Editing a nanobody against the mannitol-specific phosphotransferase enzyme IIA component

The target was the bacterial mannitol-specific phosphotransferase enzyme IIA component.

Target sequence: MENIRIGLSSVSKEDAIRMAGQILVDSGYAGVEYIDAMLQREADLSTYIGNGTAIPHGVSEAKKAIIKTGICILQFPDGIDYGDEKVYLMIGIAGVGNEHLLILSNLAEILEDESKVLDLRTTTDIDFVYKQFTNQ

Starting nanobody sequence: QVQLQESGGGLVQAGGSLRLSCAASGSISSIQQMGWYRQAPGKEREFVAAIFSDGITLYRDSVKGRFTISRDNAKNTVYLQMNSLKPEDTAVYYCAAGETYLPGSIDYWGQGTQVTVSS

Computed backbone of the complex, before any changes:
């Protein structure tokens, strides 16, 4: 529950990724060095995957900073700039490959349905967001 | 340890179709996702489509319904069928592969194949 932040004010891409990384650290999913790994990964190749959604995560060399698999969810109703795109839903991921297949399945289902993404970017109900990423 | 070889790019009229192929070789047993990214002149490389070893697919919203990613496991080859092509689809298309199920966690890149869509 503390891993979900809704109604966030727009900030820079880098500050949003730092926020996501700090939540992953504070929640015990990753060590503090994972935050810089997430920034490096985004600089190497944007994690924007369409439909107003980005999935910041660390470079593969940063696997040692991952304590356990987990995500955080940040909602920016007014969007944040990702180059030519806007991101309204940021999903920060600390994970080692195969341990997050359920998360991948839920993400794929959400991203295939534009109305679900619209609901997620506009809701004020944290329980609704939680259920979308755990309903498998 | 993994080599990716793209083919199938070219010049096509708007509304046309192309099929890209990416053959993987080397230490391929560790690959959990394969996909396509594209880069237009003056722009950053962007996600297009991915297929995961469990069969899940993801698409950028601007190509959904027009592009189809598929995999032939016997040939270790991933295909991108691109239909209803638009001038904004013009880019170098890169095959990508990753060792995890984390979408966009890419460990290997191909050399790229040019796709040009004329109006």
């Amino acid at each position: 529950m503390e891993n979900i932040r809704i109604g966030l004010s727009s900030v820079s891409k880098e500050d949003a990724i730092r926020m996501a990384g700090q939540i992953l650290v504070d929640s015990g999913y990753a060590g503090v060095e994972y935050i810089d790994a997430m920034l490096q990964r985004e600089a190497d190749l944007s994690t924007y995957i369409g439909n107003g959604t980005a999935i910041p995560h660390g470079v593969s060399e940063a696997k040692k900073a991952i304590i356990k698999t987990g995500i955080c969810i940040l909602q920016f109703p007014d969007g944040i700039d990702y180059g030519d795109e806007k991101v309204y839903l940021m999903i920060g991921i600390a994970g080692v490959g195969n341990e997050h297949l359920l998360i991948l399945s839920n993400l794929a289902e959400i991203l295939e349905d534009e109305s679900k993404v619209l609901d997620l970017r506009t809701t004020t109900d944290i329980d609704f967001v939680y259920k979308q990423f755990t309903n498998q | 340890q993994v080599q990716l070889q793209e083919s199938g790019g070219g010049l096509v009229q708007a509304g046309g179709s192309l099929r890209l192929s990416c053959a993987a070789s080397g230490s391929i047993s560790s690959i959990q996702q394969m996909g396509w990214y594209r880069q237009a002149p003056g722009k950053e490389r962007e996600f297009v489509a991915a297929i995961f070893s469990d069969g899940i697919t993801l698409y950028r919203d601007s190509v959904k319904g027009r592009f189809t990613i598929s995999r032939d496991n016997a040939k270790n080859t991933v295909y991108l069928q691109m239909n209803s092509l638009k001038p904004e689809d013009t880019a170098v298309y890169y095959c990508a592969a990753g060792e995890t199920y984390l979408p966009g966690s890419i460990d290997y890149w191909g050399q790229g194949t040019q796709v040009t869509v004329s109006s």

All structures and outcomes here are computed predictions, and none was measured in the lab.

The first trial combined F52T/I56V/Y101S/L102Q (numbering is sequential along each chain). In the binder's CDR2, Phe52 had no steady contact and Ile56 rested on target Ala108. In CDR3, Tyr101 lay against target Leu101 and Leu104, and Leu102 against target His57 and Ile93. For binding, these edits were predicted to make the nanobody far inferior to the starting design, which remained the running best. The variant could not be placed reliably on the target. Putting polar side chains against leucine and isoleucine may have been costly, though no single edit could be blamed.

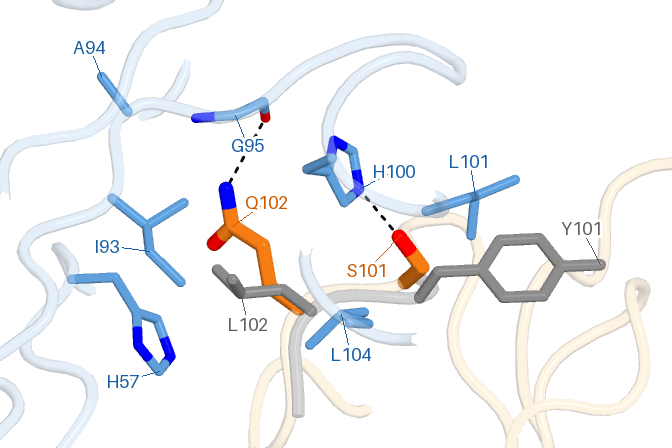
L102Q and Y101S near target His57, Ile93, Leu101 and Leu104, with old side chains in gray, new ones in orange and target residues in blue. The close-ups each come from a single predicted structure, whose polar contacts are dashed; the description keeps to bonds found in a majority of the models.

Trial 2 made L102I alone, at the CDR3 position that met target His57 and Ile93. Predicted binding by this variant surpassed that of the running best, and the edit was carried forward. Ile102 kept both partners and added target Gly95 and Leu104. Isoleucine is as large and hydrophobic as leucine but branches closer to the backbone, so the gain probably came from a better fit in shape.

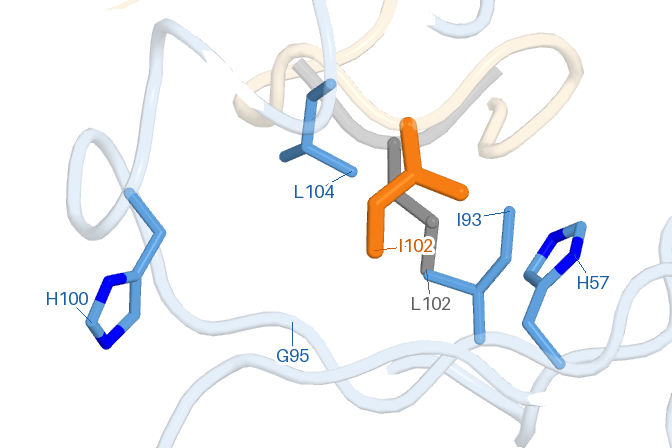
L102I among target His57, Ile93, Gly95 and Leu104.

Trial 3 tried I56E in CDR2, where Ile56 now lay against target Ala108 and Glu109. Introducing it lowered the predicted affinity, and it was dropped. Glu56 still leaned on target Glu109, which put two negative charges together, and it lost the alanine contact. Repulsion and poorer hydrophobic packing likely outweighed a new hydrogen bond from the backbone of binder Tyr59 to target Glu112.

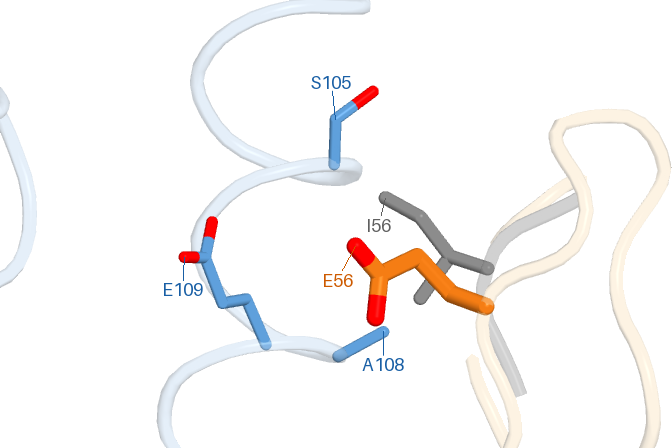
I56E beside target Ser105, Ala108 and Glu109.

Trial 4 made Y101L, replacing a CDR3 tyrosine that lay along the target helix at Leu104, Ser105 and Ala108. In modelled binding, the edit left the nanobody on par with the running best, and it was not kept. The leucine only grazed target Leu104 and Ser105, while binder Ile56 reached target Glu112 and framework Lys64 formed a salt bridge with target Glu114. Those gains may have offset the loss of the ring.

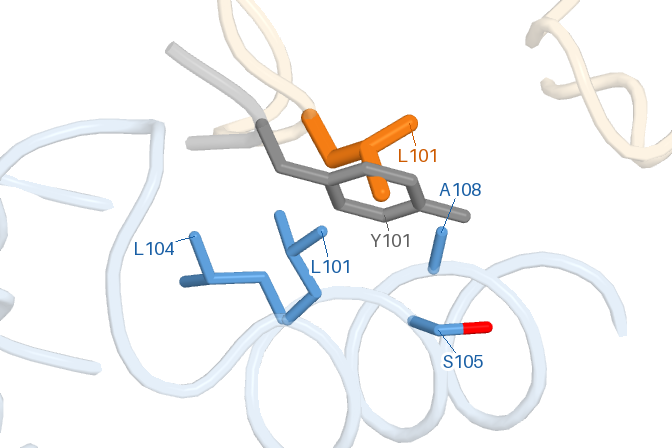
Y101L beside target Leu101, Leu104, Ser105 and Ala108.

Trial 5 combined T57S/Y59D/Y101F/G104E. In CDR2, Thr57 and Tyr59 only brushed target Glu112. In CDR3, Tyr101 lay along the target helix and the backbone of Gly104 hydrogen-bonded to target Arg41. Computed binding trailed far behind that of the running best, so the set was discarded. No dependable binding geometry emerged. An aspartate near target Glu112 could have been repelled, or the loop may have needed its glycine.

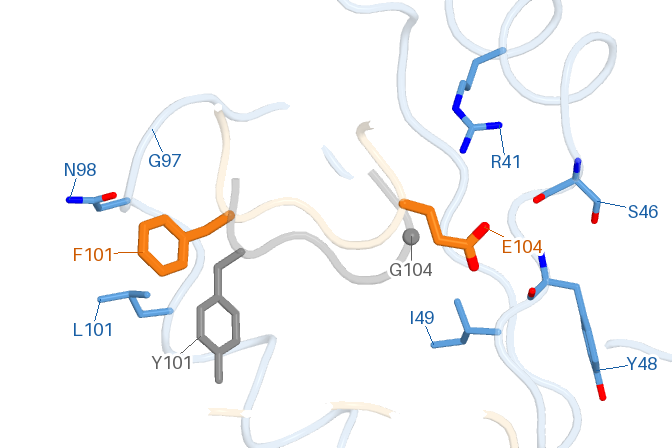
Y101F and G104E with target Arg41, Tyr48, Ile49, Gly97 and Leu101.

Trial 6 made T57P/L58N/T100I/Y101F. Besides binder Thr57 and Tyr101, this changed CDR2 Leu58, which sat against target Leu111 and Glu112, and CDR3 Thr100, which rested on target Gly97. The edits sharply lowered the expected affinity and were not kept. The complex was too uncertain to read contacts from. Proline may have distorted the CDR2 backbone, and asparagine is a polar substitute for a leucine that met another leucine.

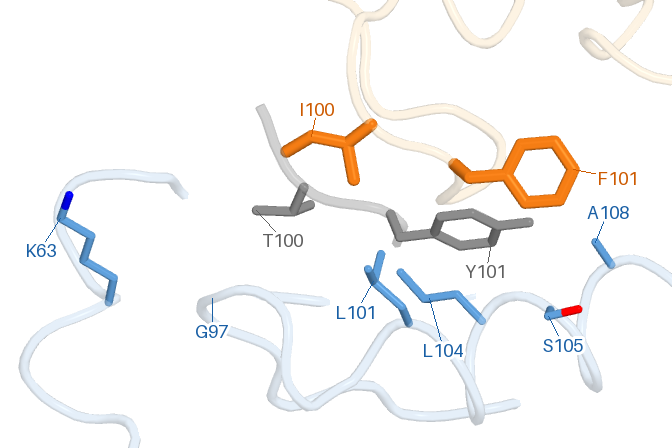
Y101F and T100I near target Gly97, Leu101, Leu104 and Ala108.

Trial 7 tried D54I/P103W/G104Y/S105M. CDR2 Asp54 lightly touched target Ser105. In CDR3, Pro103 nestled against target Ile55 and Leu107, Gly104 bonded to target Arg41, and Ser105 skimmed target His57. As a binder, the variant was predicted to be far inferior to the running best and was set aside. It had no convincing placement, perhaps because two large rings could not fit where proline and glycine had been.

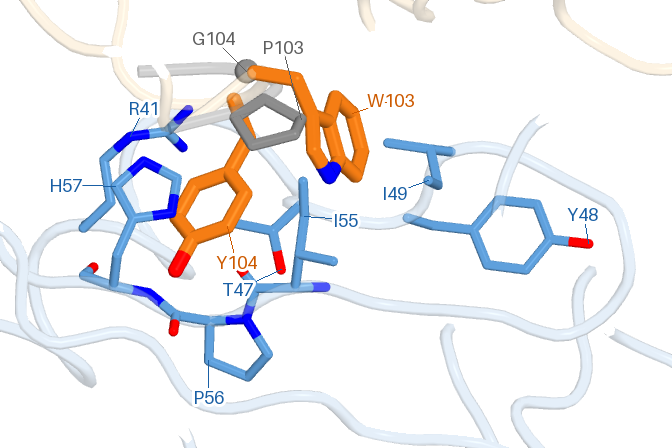
P103W and G104Y laid onto the earlier design's pose, near target Arg41, Ile49, Ile55 and His57.

Trial 8 made I56V, shortening the CDR2 side chain that touched target Ala108 and Glu109. Predicted binding resembled that of the running best, which stayed in place. Val56 held the same contacts, suggesting that isoleucine's extra carbon contributed little.

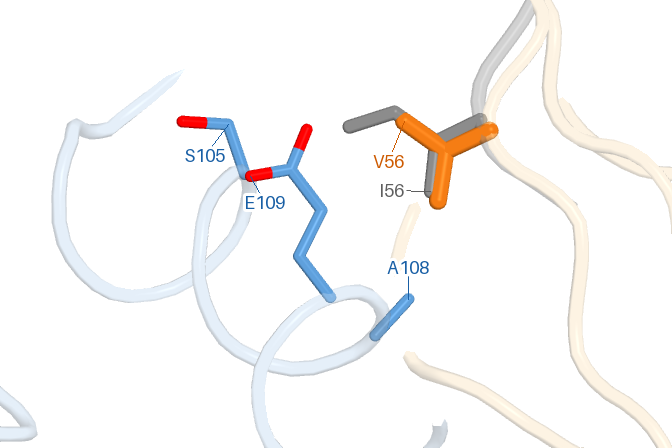
I56V beside target Ser105, Ala108 and Glu109.

Trial 9 combined D54Y/Y59S/T100Y/P103F. Binder Asp54 and Tyr59 had glancing contacts with target Ser105 and Glu112, respectively. In CDR3, Thr100 met target Gly97, and Pro103 met target Ile55 and Leu107. The edits greatly reduced the computed affinity and were dropped. No trustworthy pose was found. Crowding by the new aromatic rings was one possible cause.

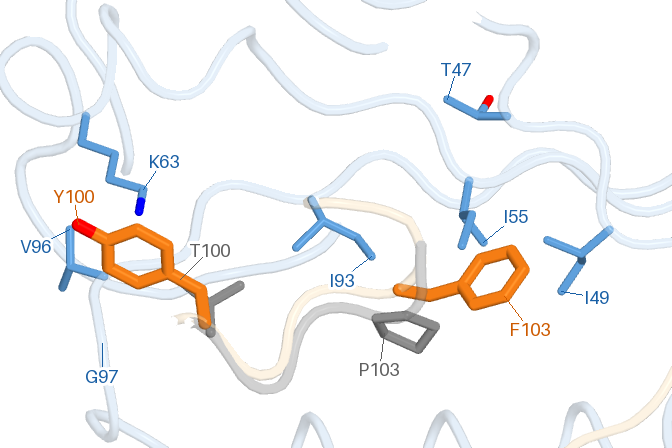
P103F and T100Y superimposed on the earlier design's pose, with target Ile49, Ile55, Ile93 and Gly97.

Trial 10 made S105F at the CDR3 serine that skimmed target His57. The edit put predicted binding on par with the running best and was not adopted. Phe105 settled against target His57 and Ser60, and binder Ile56 picked up target Glu112. There was apparently room for a ring here, but the added contacts brought no clear benefit.

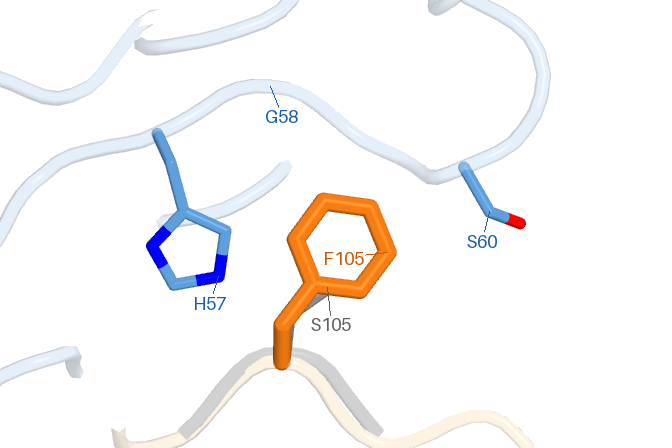
S105F next to target His57, Gly58 and Ser60.

Trial 11 tried G98I, at a CDR3 glycine with no lasting target contact. Modelled binding fell far short of the running best, and the edit was discarded. The variant had no reliable pose. Lost glycine contacts could not explain this, but a bulky, branched side chain may have disturbed the shape of the loop.

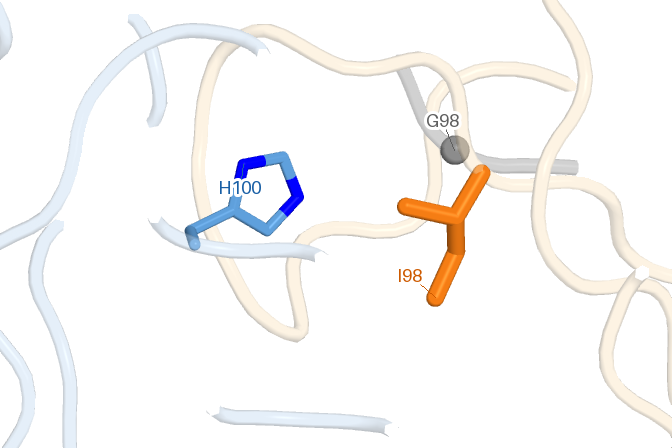
G98I with target His100.

Trial 12 made T100V/I102Y/P103M/G104D, all in CDR3. Binder Thr100 touched target Gly97, and Ile102 fitted among target His57, Ile93, Gly95 and Leu104. Binder Pro103 met target Ile55 and Leu107, while Gly104 bonded to target Arg41. Introducing the set cut the predicted affinity steeply, and it was not kept. With no credible complex to inspect, one guess is that larger side chains overfilled a closely fitting site.

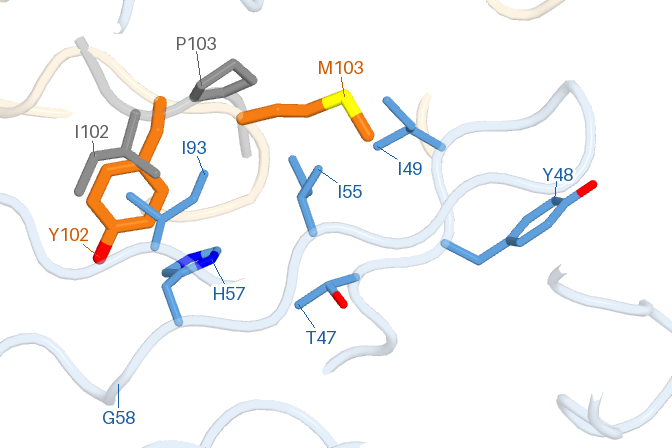
I102Y and P103M laid onto the earlier design's pose, near target Ile49, Ile55, His57 and Ile93.

Trial 13 combined Q32N/I56V/T100S/Y101L. Gln32 in CDR1 had no steady partner. Binder Ile56 touched target Ala108 and Glu109, Thr100 sat on target Gly97, and Tyr101 covered target Leu104, Ser105 and Ala108. Together, the edits were predicted to make the binder superior to the running best, and all four were carried forward.

Asn32 now brushed target His100, and Val56 added target Glu112. Ser100 touched target Gly97 only lightly, while the new leucine grazed target Gly97, Glu99, His100, Leu104 and Ser105. Binder Lys64 traded a hydrogen bond to the backbone of target Glu112 for a salt bridge with target Glu114. Since I56V and Y101L had each been neutral alone, the gain may have come from the other edits or from the combination.

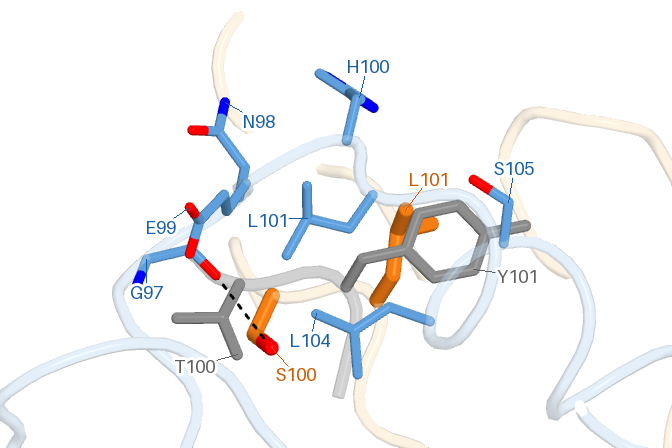
Y101L and T100S near target Gly97, Glu99, His100, Leu104 and Ser105.

Trial 14 made G98S, at the CDR3 glycine that still had no steady target contact. Predicted binding surpassed that of the running best, and the edit was kept. Ser98 found no steady partner either, but in the framework Lys43 regained the starting design's salt bridge with target Asp84, and Arg60 came against target Tyr48. The effect was presumably indirect: a small polar side chain may have steadied a loop that could not accommodate isoleucine.

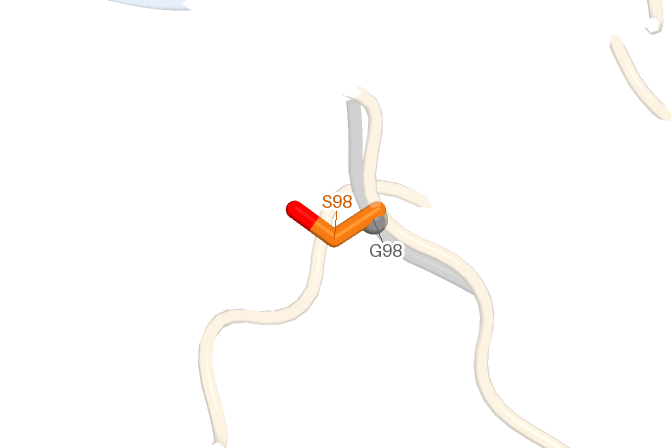
G98S, with no target residue close enough to be drawn.

Trial 15 tried T57I/L58K/P103A/G104A. The backbones of binder Thr57 and Gly104 hydrogen-bonded to target Glu112 and Arg41, respectively. Binder Leu58 lay against target Leu111 and Glu112, and Pro103 against target Leu107. The edits lowered the expected affinity by a wide margin and were dropped. The variant could not be positioned with confidence. Losing the leucine's packing, or the backbone shape set by proline and glycine, could have been responsible.

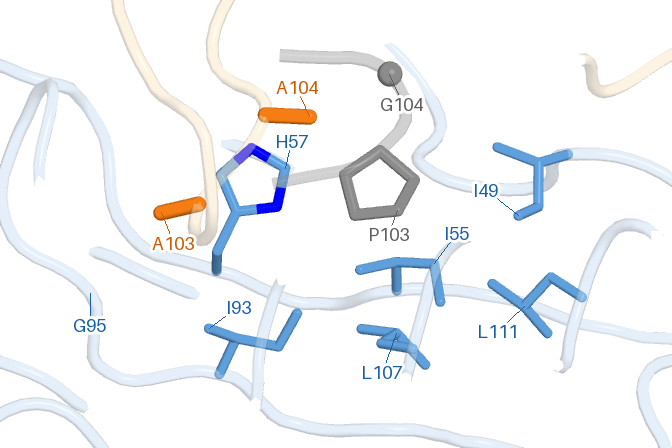
P103A and G104A overlaid on the earlier design's pose, with target Ile49, Ile55, His57 and Leu107.

The best design overall came from trial 14 and carried Q32N/I56V/G98S/T100S/Y101L/L102I. It was predicted to bind far better than the start, with a confidently modelled interface.

Final nanobody sequence: QVQLQESGGGLVQAGGSLRLSCAASGSISSINQMGWYRQAPGKEREFVAAIFSDGVTLYRDSVKGRFTISRDNAKNTVYLQMNSLKPEDTAVYYCAASESLIPGSIDYWGQGTQVTVSS

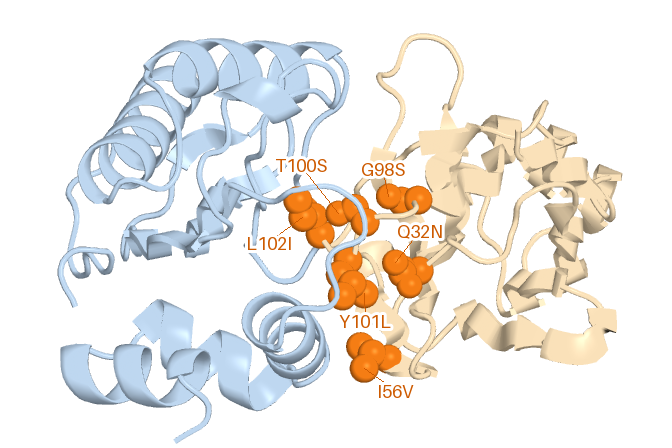
The whole final complex, with the target in pale blue, the binder in pale orange and side chains that differ from the start as orange spheres.

Overall, the predictions favored a closely fitting CDR3. That meant isoleucine at binder position 102 against target His57, Ile93 and Gly95, a small serine at binder position 98, and Ser100 hydrogen-bonded to the backbone of target Gly97. Binder Pro103 rested on target Leu107, and the Gly104 backbone bonded to target Arg41. Every set that altered either of those binder residues fared far worse, although neither was edited alone. Binder position 101 did not need an aromatic ring.

In CDR2, the predictions favored hydrophobic side chains along the target helix from Ala108 to Glu112: valine or isoleucine at binder position 56, alongside the retained Phe52 and Leu58. The unedited framework also carried much of the modelled interface. Its Tyr37, Arg45 and Trp109 met target Leu45, and its Phe47 met target Ile49, while its Lys43, Arg60 and Lys64 paired with target Asp84, Glu85 and Glu114, respectively. The predictions argued against a negative charge at binder position 56, a bulky branched residue at 98 and, less certainly, polar or oversized replacements across 102 to 104.